# Interface edits to a nanobody against a putative pre-16S rRNA nuclease

Target, the putative pre-16S rRNA nuclease of Burkholderia mallei: MSAALSRDATLLAFDYGEKRIGVAVGNLLTRTARALVIVRNLNREHRFKAVGELIAEWKPDALVVGLPLHPDGAPHEMTQRAMRFGNQLNGRFNLPVSWVDERYSSVEARAGLRARGDAADRVDAEAARVILQQYLDGLPDHHEFN

Starting binder, a 122-residue nanobody (VHH): EVQLVESGGGLVQPGGSLRLSCAASGFSFSLYAMSWVRQAPGKGLEWVADIFNDGSSKYYVDSVKGRFTISRDNAKKSLYLQMNSLRAEDTAVYYCARAMGISGDPDSVDHRGQGTLVTVSS

A model of the two together, with the target as the first chain:
Amino acid sequence: MSAALSRDATLLAFDYGEKRIGVAVGNLLTRTARALVIVRNLNREHRFKAVGELIAEWKPDALVVGLPLHPDGAPHEMTQRAMRFGNQLNGRFNLPVSWVDERYSSVEARAGLRARGDAADRVDAEAARVILQQYLDGLPDHHEFN
Amino acid sequence: EVQLVESGGGLVQPGGSLRLSCAASGFSFSLYAMSWVRQAPGKGLEWVADIFNDGSSKYYVDSVKGRFTISRDNAKKSLYLQMNSLRAEDTAVYYCARAMGISGDPDSVDHRGQGTLVTVSS
Repeated sequence: MSAALSRDATLLAFDYGEKRIGVAVGNLLTRTARALVIVRNLNREHRFKAVGELIAEWKPDALVVGLPLHPDGAPHEMTQRAMRFGNQLNGRFNLPVSWVDERYSSVEARAGLRARGDAADRVDAEAARVILQQYLDGLPDHHEFN
Repeated sequence: EVQLVESGGGLVQPGGSLRLSCAASGFSFSLYAMSWVRQAPGKGLEWVADIFNDGSSKYYVDSVKGRFTISRDNAKKSLYLQMNSLRAEDTAVYYCARAMGISGDPDSVDHRGQGTLVTVSS
């Protein structure tokens, strides 16, 4: 039986990539996400040490991972890696993990990400913020498994 | 508790140099991008420079490129700004700030220190 989240639960969200993992933070009270950090995805030890330090600081009640799918819903190579990452988060940190289908982000969020991509050489965690904001925007007034 | 303490400000003549320091505590410093932002008298907050968490990338507002250098020492949990060829328009309170994943936006920082005053005057 899954534990119910408090109304002020803190969440961390992850945009898992081959070279980088974007991280965002938010909470259920405000239902607002904000970008936090980029973690270099050098190897298993490095990424989970960094994630562990973030979890120790922010003490999230739940985690969210973006699910990168092809536009038609077909999985691609990064889909399975993101799912494994989410399963490892659950196993290593004993926190519930939800996945967010990245294809359904809002028009404003997608426009913001395209504009930032055109800015070329900056690195930020905006995609992780979009993932978490999409999750927060999709929540009902109460948790489904209460 | 996140704490950021700036130092190294002062009065300097045009063309001079200063080095600002920031001591960080209360968080995993090496995970976060860090920024310098500044506020001139009577003006809004202006982003000055960012540095990525491992020091690999550095970004500057155009008005300071070639004159200012941001750096960090993760072992000492310290952030620095070397300011050379100072001009009167660099007069401001300078703040060390923890960046929230969006470079170049002074409103995207989640914590900043008390600031250190830099005055560039004849």

All structures and outcomes described here are computed predictions, not experimental measurements.

The site spans a target strand, from Arg34 to Arg40, and neighbouring helices. It combines hydrophobic side chains, including Leu36, Val37, Ile38 and Leu54, with charged ones such as Glu57, Arg116, Asp121 and Arg122. The starting binder engages it with all three complementarity-determining regions (CDRs) and serves as the first running best.

## 1. Mutant Y32D+D54W+I102E

With Y32D+D54W+I102E, predicted binding weakens. In the running best, binder Tyr32 rests on target Leu36 and Val37 and hydrogen-bonds to Glu57 and Trp58. Binder Asp54 forms a salt bridge with target Arg40, and binder Ile102 lies against target Arg116.

The mutant cannot be placed reliably. Putting a carboxylate near target Glu57 while removing the one paired with Arg40 is plausibly unfavorable, but the edits cannot be judged separately. None is kept.

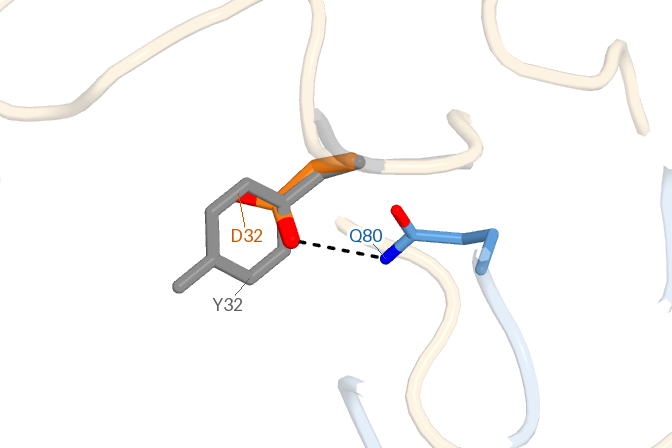
Y32D near target Gln80, with the old binder overlaid on the new pose (old side chain gray, new side chain orange, target residues blue). Each close-up shows one of several predicted models, with close polar atoms joined by dashes; the text counts only contacts that most of the models share.

## 2. Mutant A99V+G101N

For A99V+G101N, predicted binding moves in neither direction. Before the edits, both CDR3 residues graze target Leu36, and Gly101 also brushes target Val123 and Asp124. The mutant's pose is uncertain, so how the larger side chains fit is unknown. The running best is unchanged.

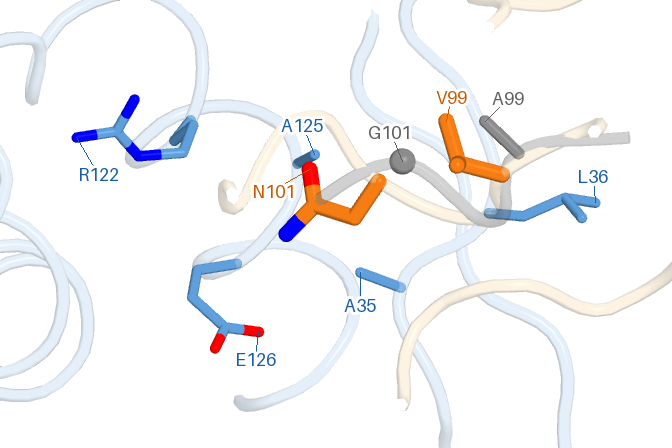
A99V+G101N with target Ala35, Leu36, Arg122, Ala125 and Glu126.

## 3. Mutant S28A+N53M+G101W

In a word, the prediction for S28A+N53M+G101W is worse. Binder Ser28 originally skims target Glu53 and Glu57, while binder Asn53 hydrogen-bonds to the backbone of target Ile38. Methionine cannot reproduce that bond, and tryptophan may crowd the space around binder Gly101. Without a dependable pose, both explanations remain inferences. The edits are dropped.

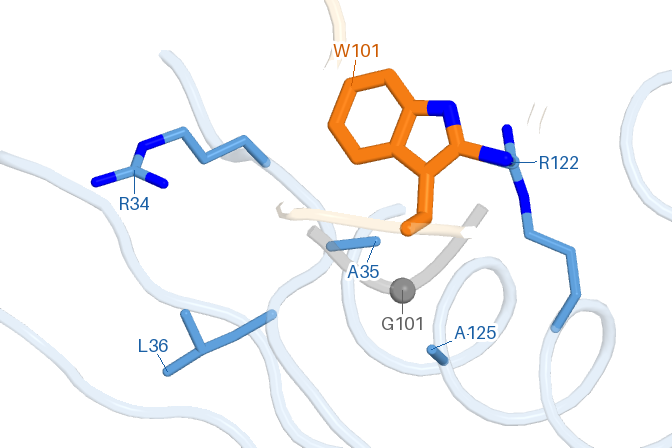
G101W with target Arg34, Ala35, Leu36, Arg122 and Ala125.

## 4. Mutant L31F+S103W

Given L31F+S103W, modelled binding to the target drops. In the running best, binder Leu31 sits against target Ala50 and Leu54 on a helix, and binder Ser103 only just reaches target Arg122. Either aromatic replacement may be too bulky, although the mutant's placement is too uncertain to tell. The starting design remains the running best.

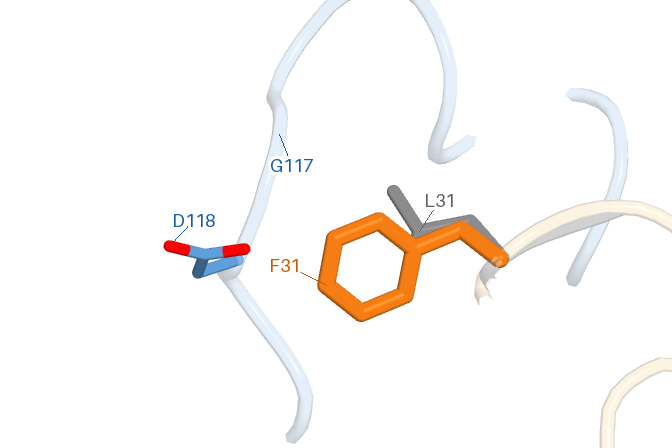
L31F near target Gly117 and Asp118, with the old binder overlaid on the new pose.

## 5. Mutant Y32V+N53Y+M100D

With Y32V+N53Y+M100D, predicted binding holds steady. The binder gives up the hydrogen-bonding side chains of Tyr32 and Asn53, along with Met100, which lies across target Arg34 and Leu36. No reliable pose emerges, and the contacts do not explain the level result. It does caution against treating any of these residues as indispensable. The edits are not carried forward.

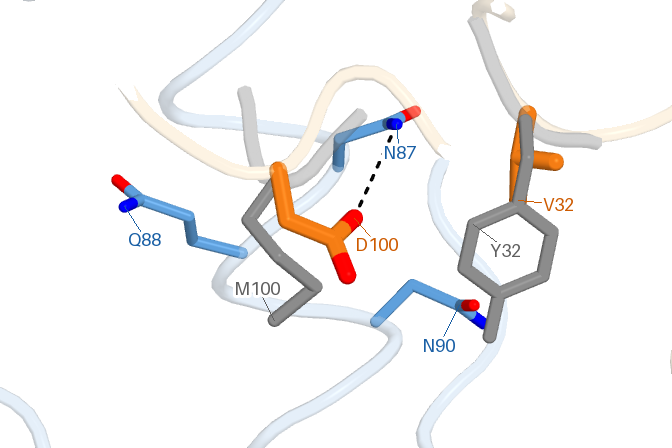
Y32V+M100D near target Asn87, Gln88 and Asn90, with the old binder overlaid on the new pose.

## 6. Mutant N53Y+S56E+I102R

For N53Y+S56E+I102R, the direction of predicted binding is downward. Beforehand, binder Asn53 and Ser56 hydrogen-bond to the target's Ile38 backbone and Arg40, respectively, and binder Ile102 contacts target Arg116. The new contacts are unresolved.

An arginine beside target Arg116 could be repelled. Mutant 1 also fares worse with the opposite charge at binder position 102, which hints at a preference for nonpolar side chains, though accompanying edits confound both cases. The running best stands.

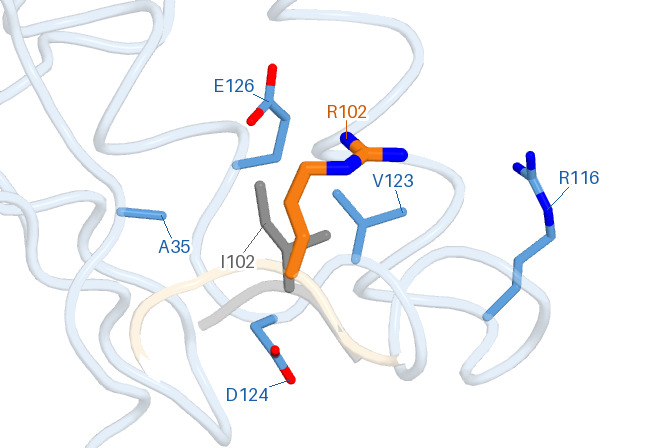
I102R with target Ala35, Arg116, Val123, Asp124 and Glu126.

## 7. Mutant M100I+I102F+S103P

In brief, the prediction for M100I+I102F+S103P is far better. Binder Ile100 preserves methionine's contacts with target Arg34 and Leu36. Where binder Ile102 meets only target Arg116, Phe102 also reaches Leu113, Ala119, Arg122 and Glu126. Binder Pro103 settles against target Ala119 and Arg122, replacing serine's glancing contact.

Elsewhere, binder Ser28 gains packing with target Glu53, and binder Ser57 gains a hydrogen bond to target Asp121. Target Arg122 now lies against binder Phe52 instead of Tyr59.

The Phe102 ring probably covers target Leu113 and the aliphatic stems of nearby charged residues, while proline may stiffen CDR3. The credit belongs to the edits jointly, and this mutant becomes the running best.

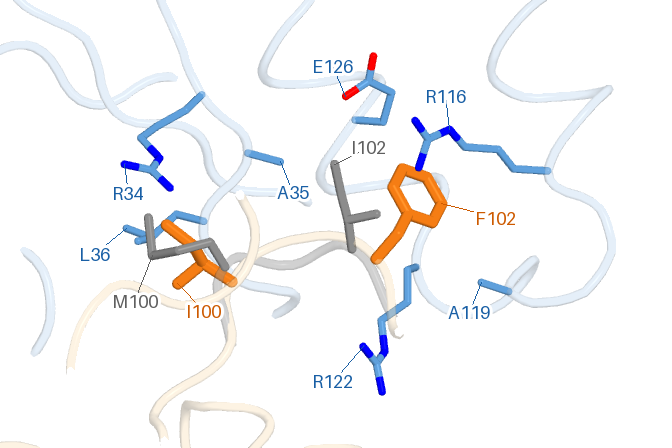
M100I+I102F with target Arg34, Leu36, Arg116, Ala119, Arg122 and Glu126.

## 8. Mutant A33D+S57H+R98N

Given A33D+S57H+R98N, computed binding drops sharply. In the running best, binder Ala33 lightly touches target Arg122, binder Ser57 hydrogen-bonds to target Asp121, and binder Arg98 pairs with target Glu57.

The mutant has no trustworthy pose. Asparagine cannot maintain the salt bridge, and histidine may not fit where serine does. An aspartate at position 33 might attract target Arg122, but any such benefit fails to rescue the combination. The edits are discarded.

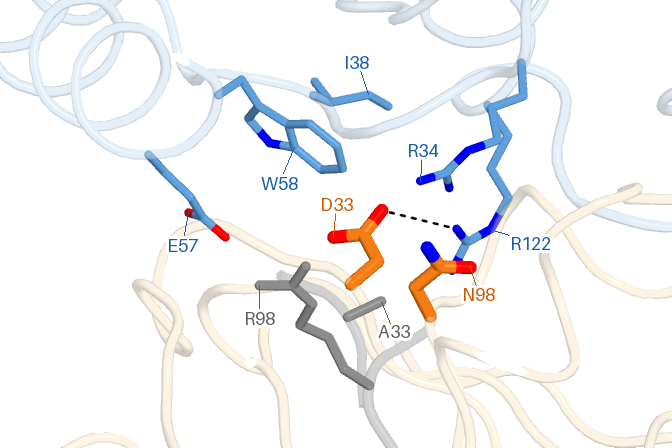
A33D+R98N with target Arg34, Ile38, Glu57, Trp58 and Arg122.

## 9. Mutant A33S+I100L+P106I

With A33S+I100L+P106I, predicted binding improves. Binder Ser33 turns alanine's marginal contact with target Arg122 into a hydrogen bond. Binder Leu100 stays on target Leu36 but, in this model, loses the packing with Arg34. Binder position 106 has no persistent target contact before or after, and binder Phe52 gains contact with target Asp121.

A hydroxyl that engages arginine with little added bulk is a plausible source of the gain, although no mutant isolates it. This design becomes the running best.

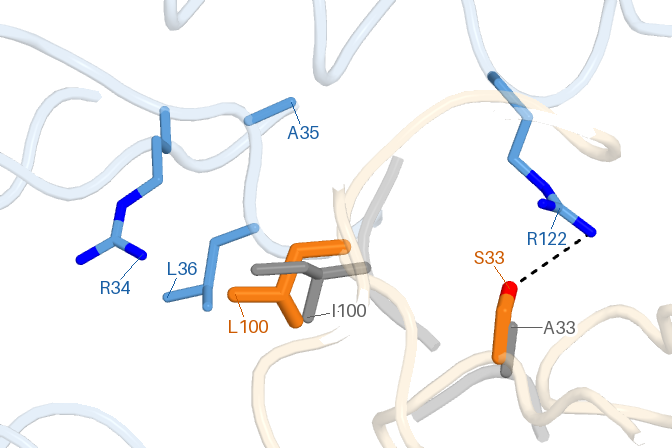
A33S+I100L with target Arg34, Ala35, Leu36 and Arg122.

## 10. Mutant I106V+S108Y+V109I

For I106V+S108Y+V109I, predicted binding shows no clear shift. None of these CDR3 positions holds a lasting contact with the target in either design, which may explain their tolerance. A hydrogen bond between binder Ser28 and target Glu53 disappears without evident cost. The mutant is not adopted.

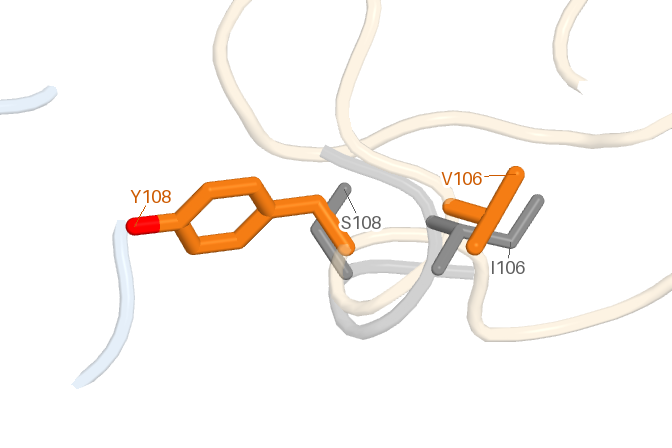
I106V+S108Y, with no target residue close enough to be drawn.

## 11. Mutant D107S+S108Y+V109I

In a word, the prediction for D107S+S108Y+V109I is neutral. Binder Tyr108 just reaches target Arg116, which serine does not, while positions 107 and 109 remain off the interface. Binder Asp110 gains a salt bridge with target Arg34, but binder Phe52 and Tyr59 lose packing with target Asp121 and Ala119, respectively. These shifts may offset one another, and the running best is retained.

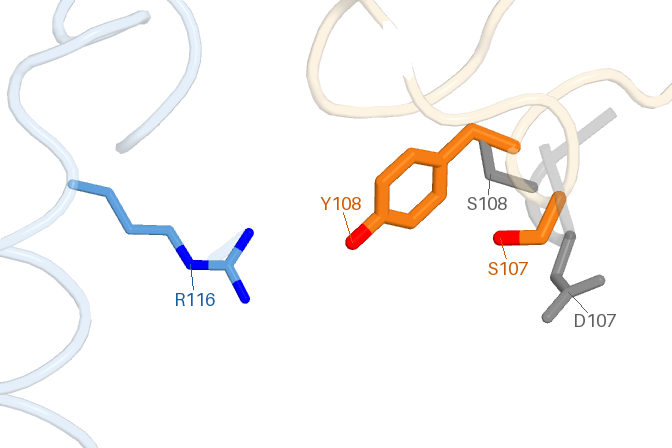
D107S+S108Y with target Arg116.

## 12. Mutant D107S+V109I

Given D107S+V109I, predicted binding rises slightly. Neither binder position touches the target consistently, before or after, so the contacts do not explain the gain. This design differs from mutant 11 only in keeping Ser108, suggesting that tyrosine there is at best unhelpful. Both edits enter the running best.

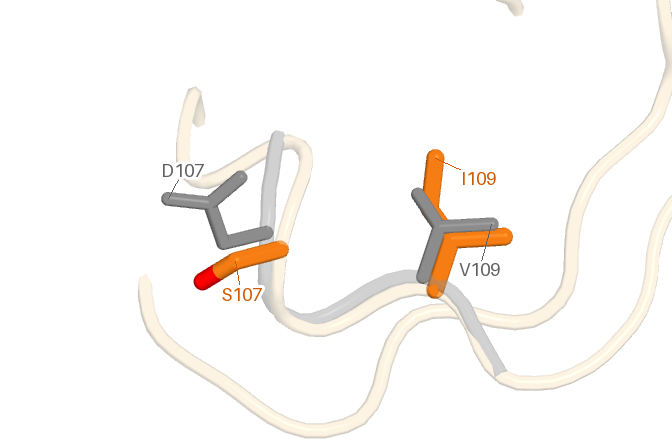
D107S+V109I, with no target residue near enough to be shown.

## 13. Mutant F52S+K58T

With F52S+K58T, modelled binding holds steady. Binder Phe52 lies against target Ile38, Asp121 and Arg122, whereas Ser52 merely brushes the latter two. Binder position 58 has no stable target contact in either form.

The hydrogen bond from binder Ser57 to target Asp121 is lost, while binder Asp54 and Phe102 gain packing with target Arg40 and Val123, respectively. These gains may compensate for the missing ring. The edits are not kept.

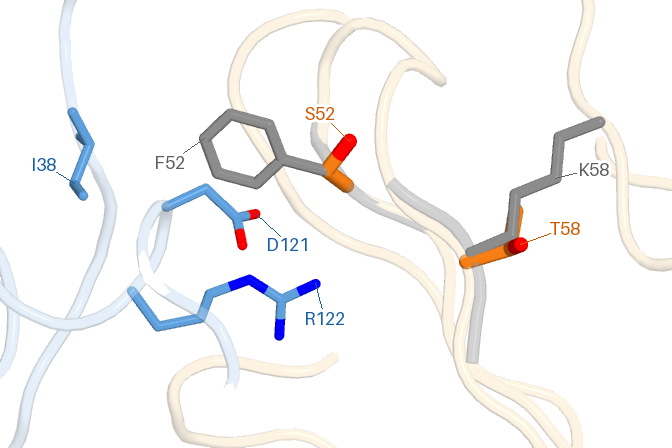
F52S+K58T with target Ile38, Asp121 and Arg122.

## 14. Mutant L31K+Y59N+S108Y

For L31K+Y59N+S108Y, the direction of predicted binding is steeply downward. In the running best, binder Leu31 rests on target Leu54, binder Tyr59 hydrogen-bonds to target Asp121, and binder Ser108 makes no lasting contact.

The mutant cannot be positioned with confidence. Lysine would bring charge to a hydrophobic contact, and asparagine may be too short to reach target Asp121. Because S108Y also appears in neutral mutants, the other two edits are the likelier causes. None is carried forward.

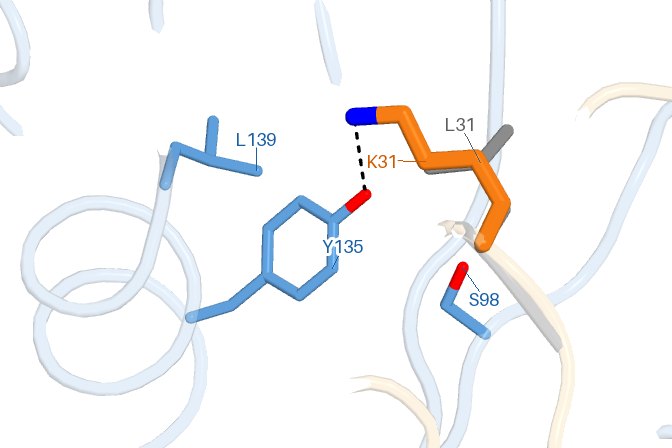
L31K near target Ser98, Tyr135 and Leu139, with the old binder overlaid on the new pose.

## Final design and target preferences

The overall best is mutant 12: EVQLVESGGGLVQPGGSLRLSCAASGFSFSLYSMSWVRQAPGKGLEWVADIFNDGSSKYYVDSVKGRFTISRDNAKKSLYLQMNSLRAEDTAVYYCARALGFPGDISSIDHRGQGTLVTVSS

It carries A33S+M100L+I102F+S103P+P106I+D107S+V109I. Its interface is confidently modelled, and its predicted binding is far better than that of the starting design.

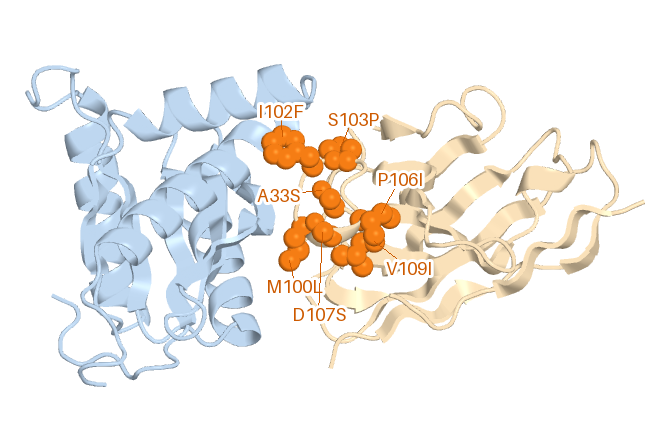
The final complex, with the target pale blue, the binder pale orange and side chains that differ from the start as orange spheres.

The predictions favor a nonpolar stretch of CDR3. This comprises an aliphatic residue at position 100 over target Leu36, phenylalanine at 102 against target Leu113, Ala119, Arg122 and Glu126, and proline at 103 alongside. Target Arg122 is a focal point, also receiving hydrogen-bond partners in binder Ser33 and the Gly101 backbone, and a salt bridge from binder Asp50.

The favored design keeps hydrophobic Leu31 on target Leu54 and matches charges, with Asp54 opposite target Arg40 and Arg98 opposite target Glu57. Binder Tyr32, Asn53 and Tyr59 supply hydrogen bonds, though none is shown to be individually essential. Binder positions 52, 58 and 106 to 109 appear comparatively tolerant.

The predictions disfavor combinations that put charge at binder position 102, add charge or bulk at 31, place tryptophan at 101 or 103, or remove the salt bridges at 54 or 98. Because every mutant combines edits, these single-position preferences remain inferences.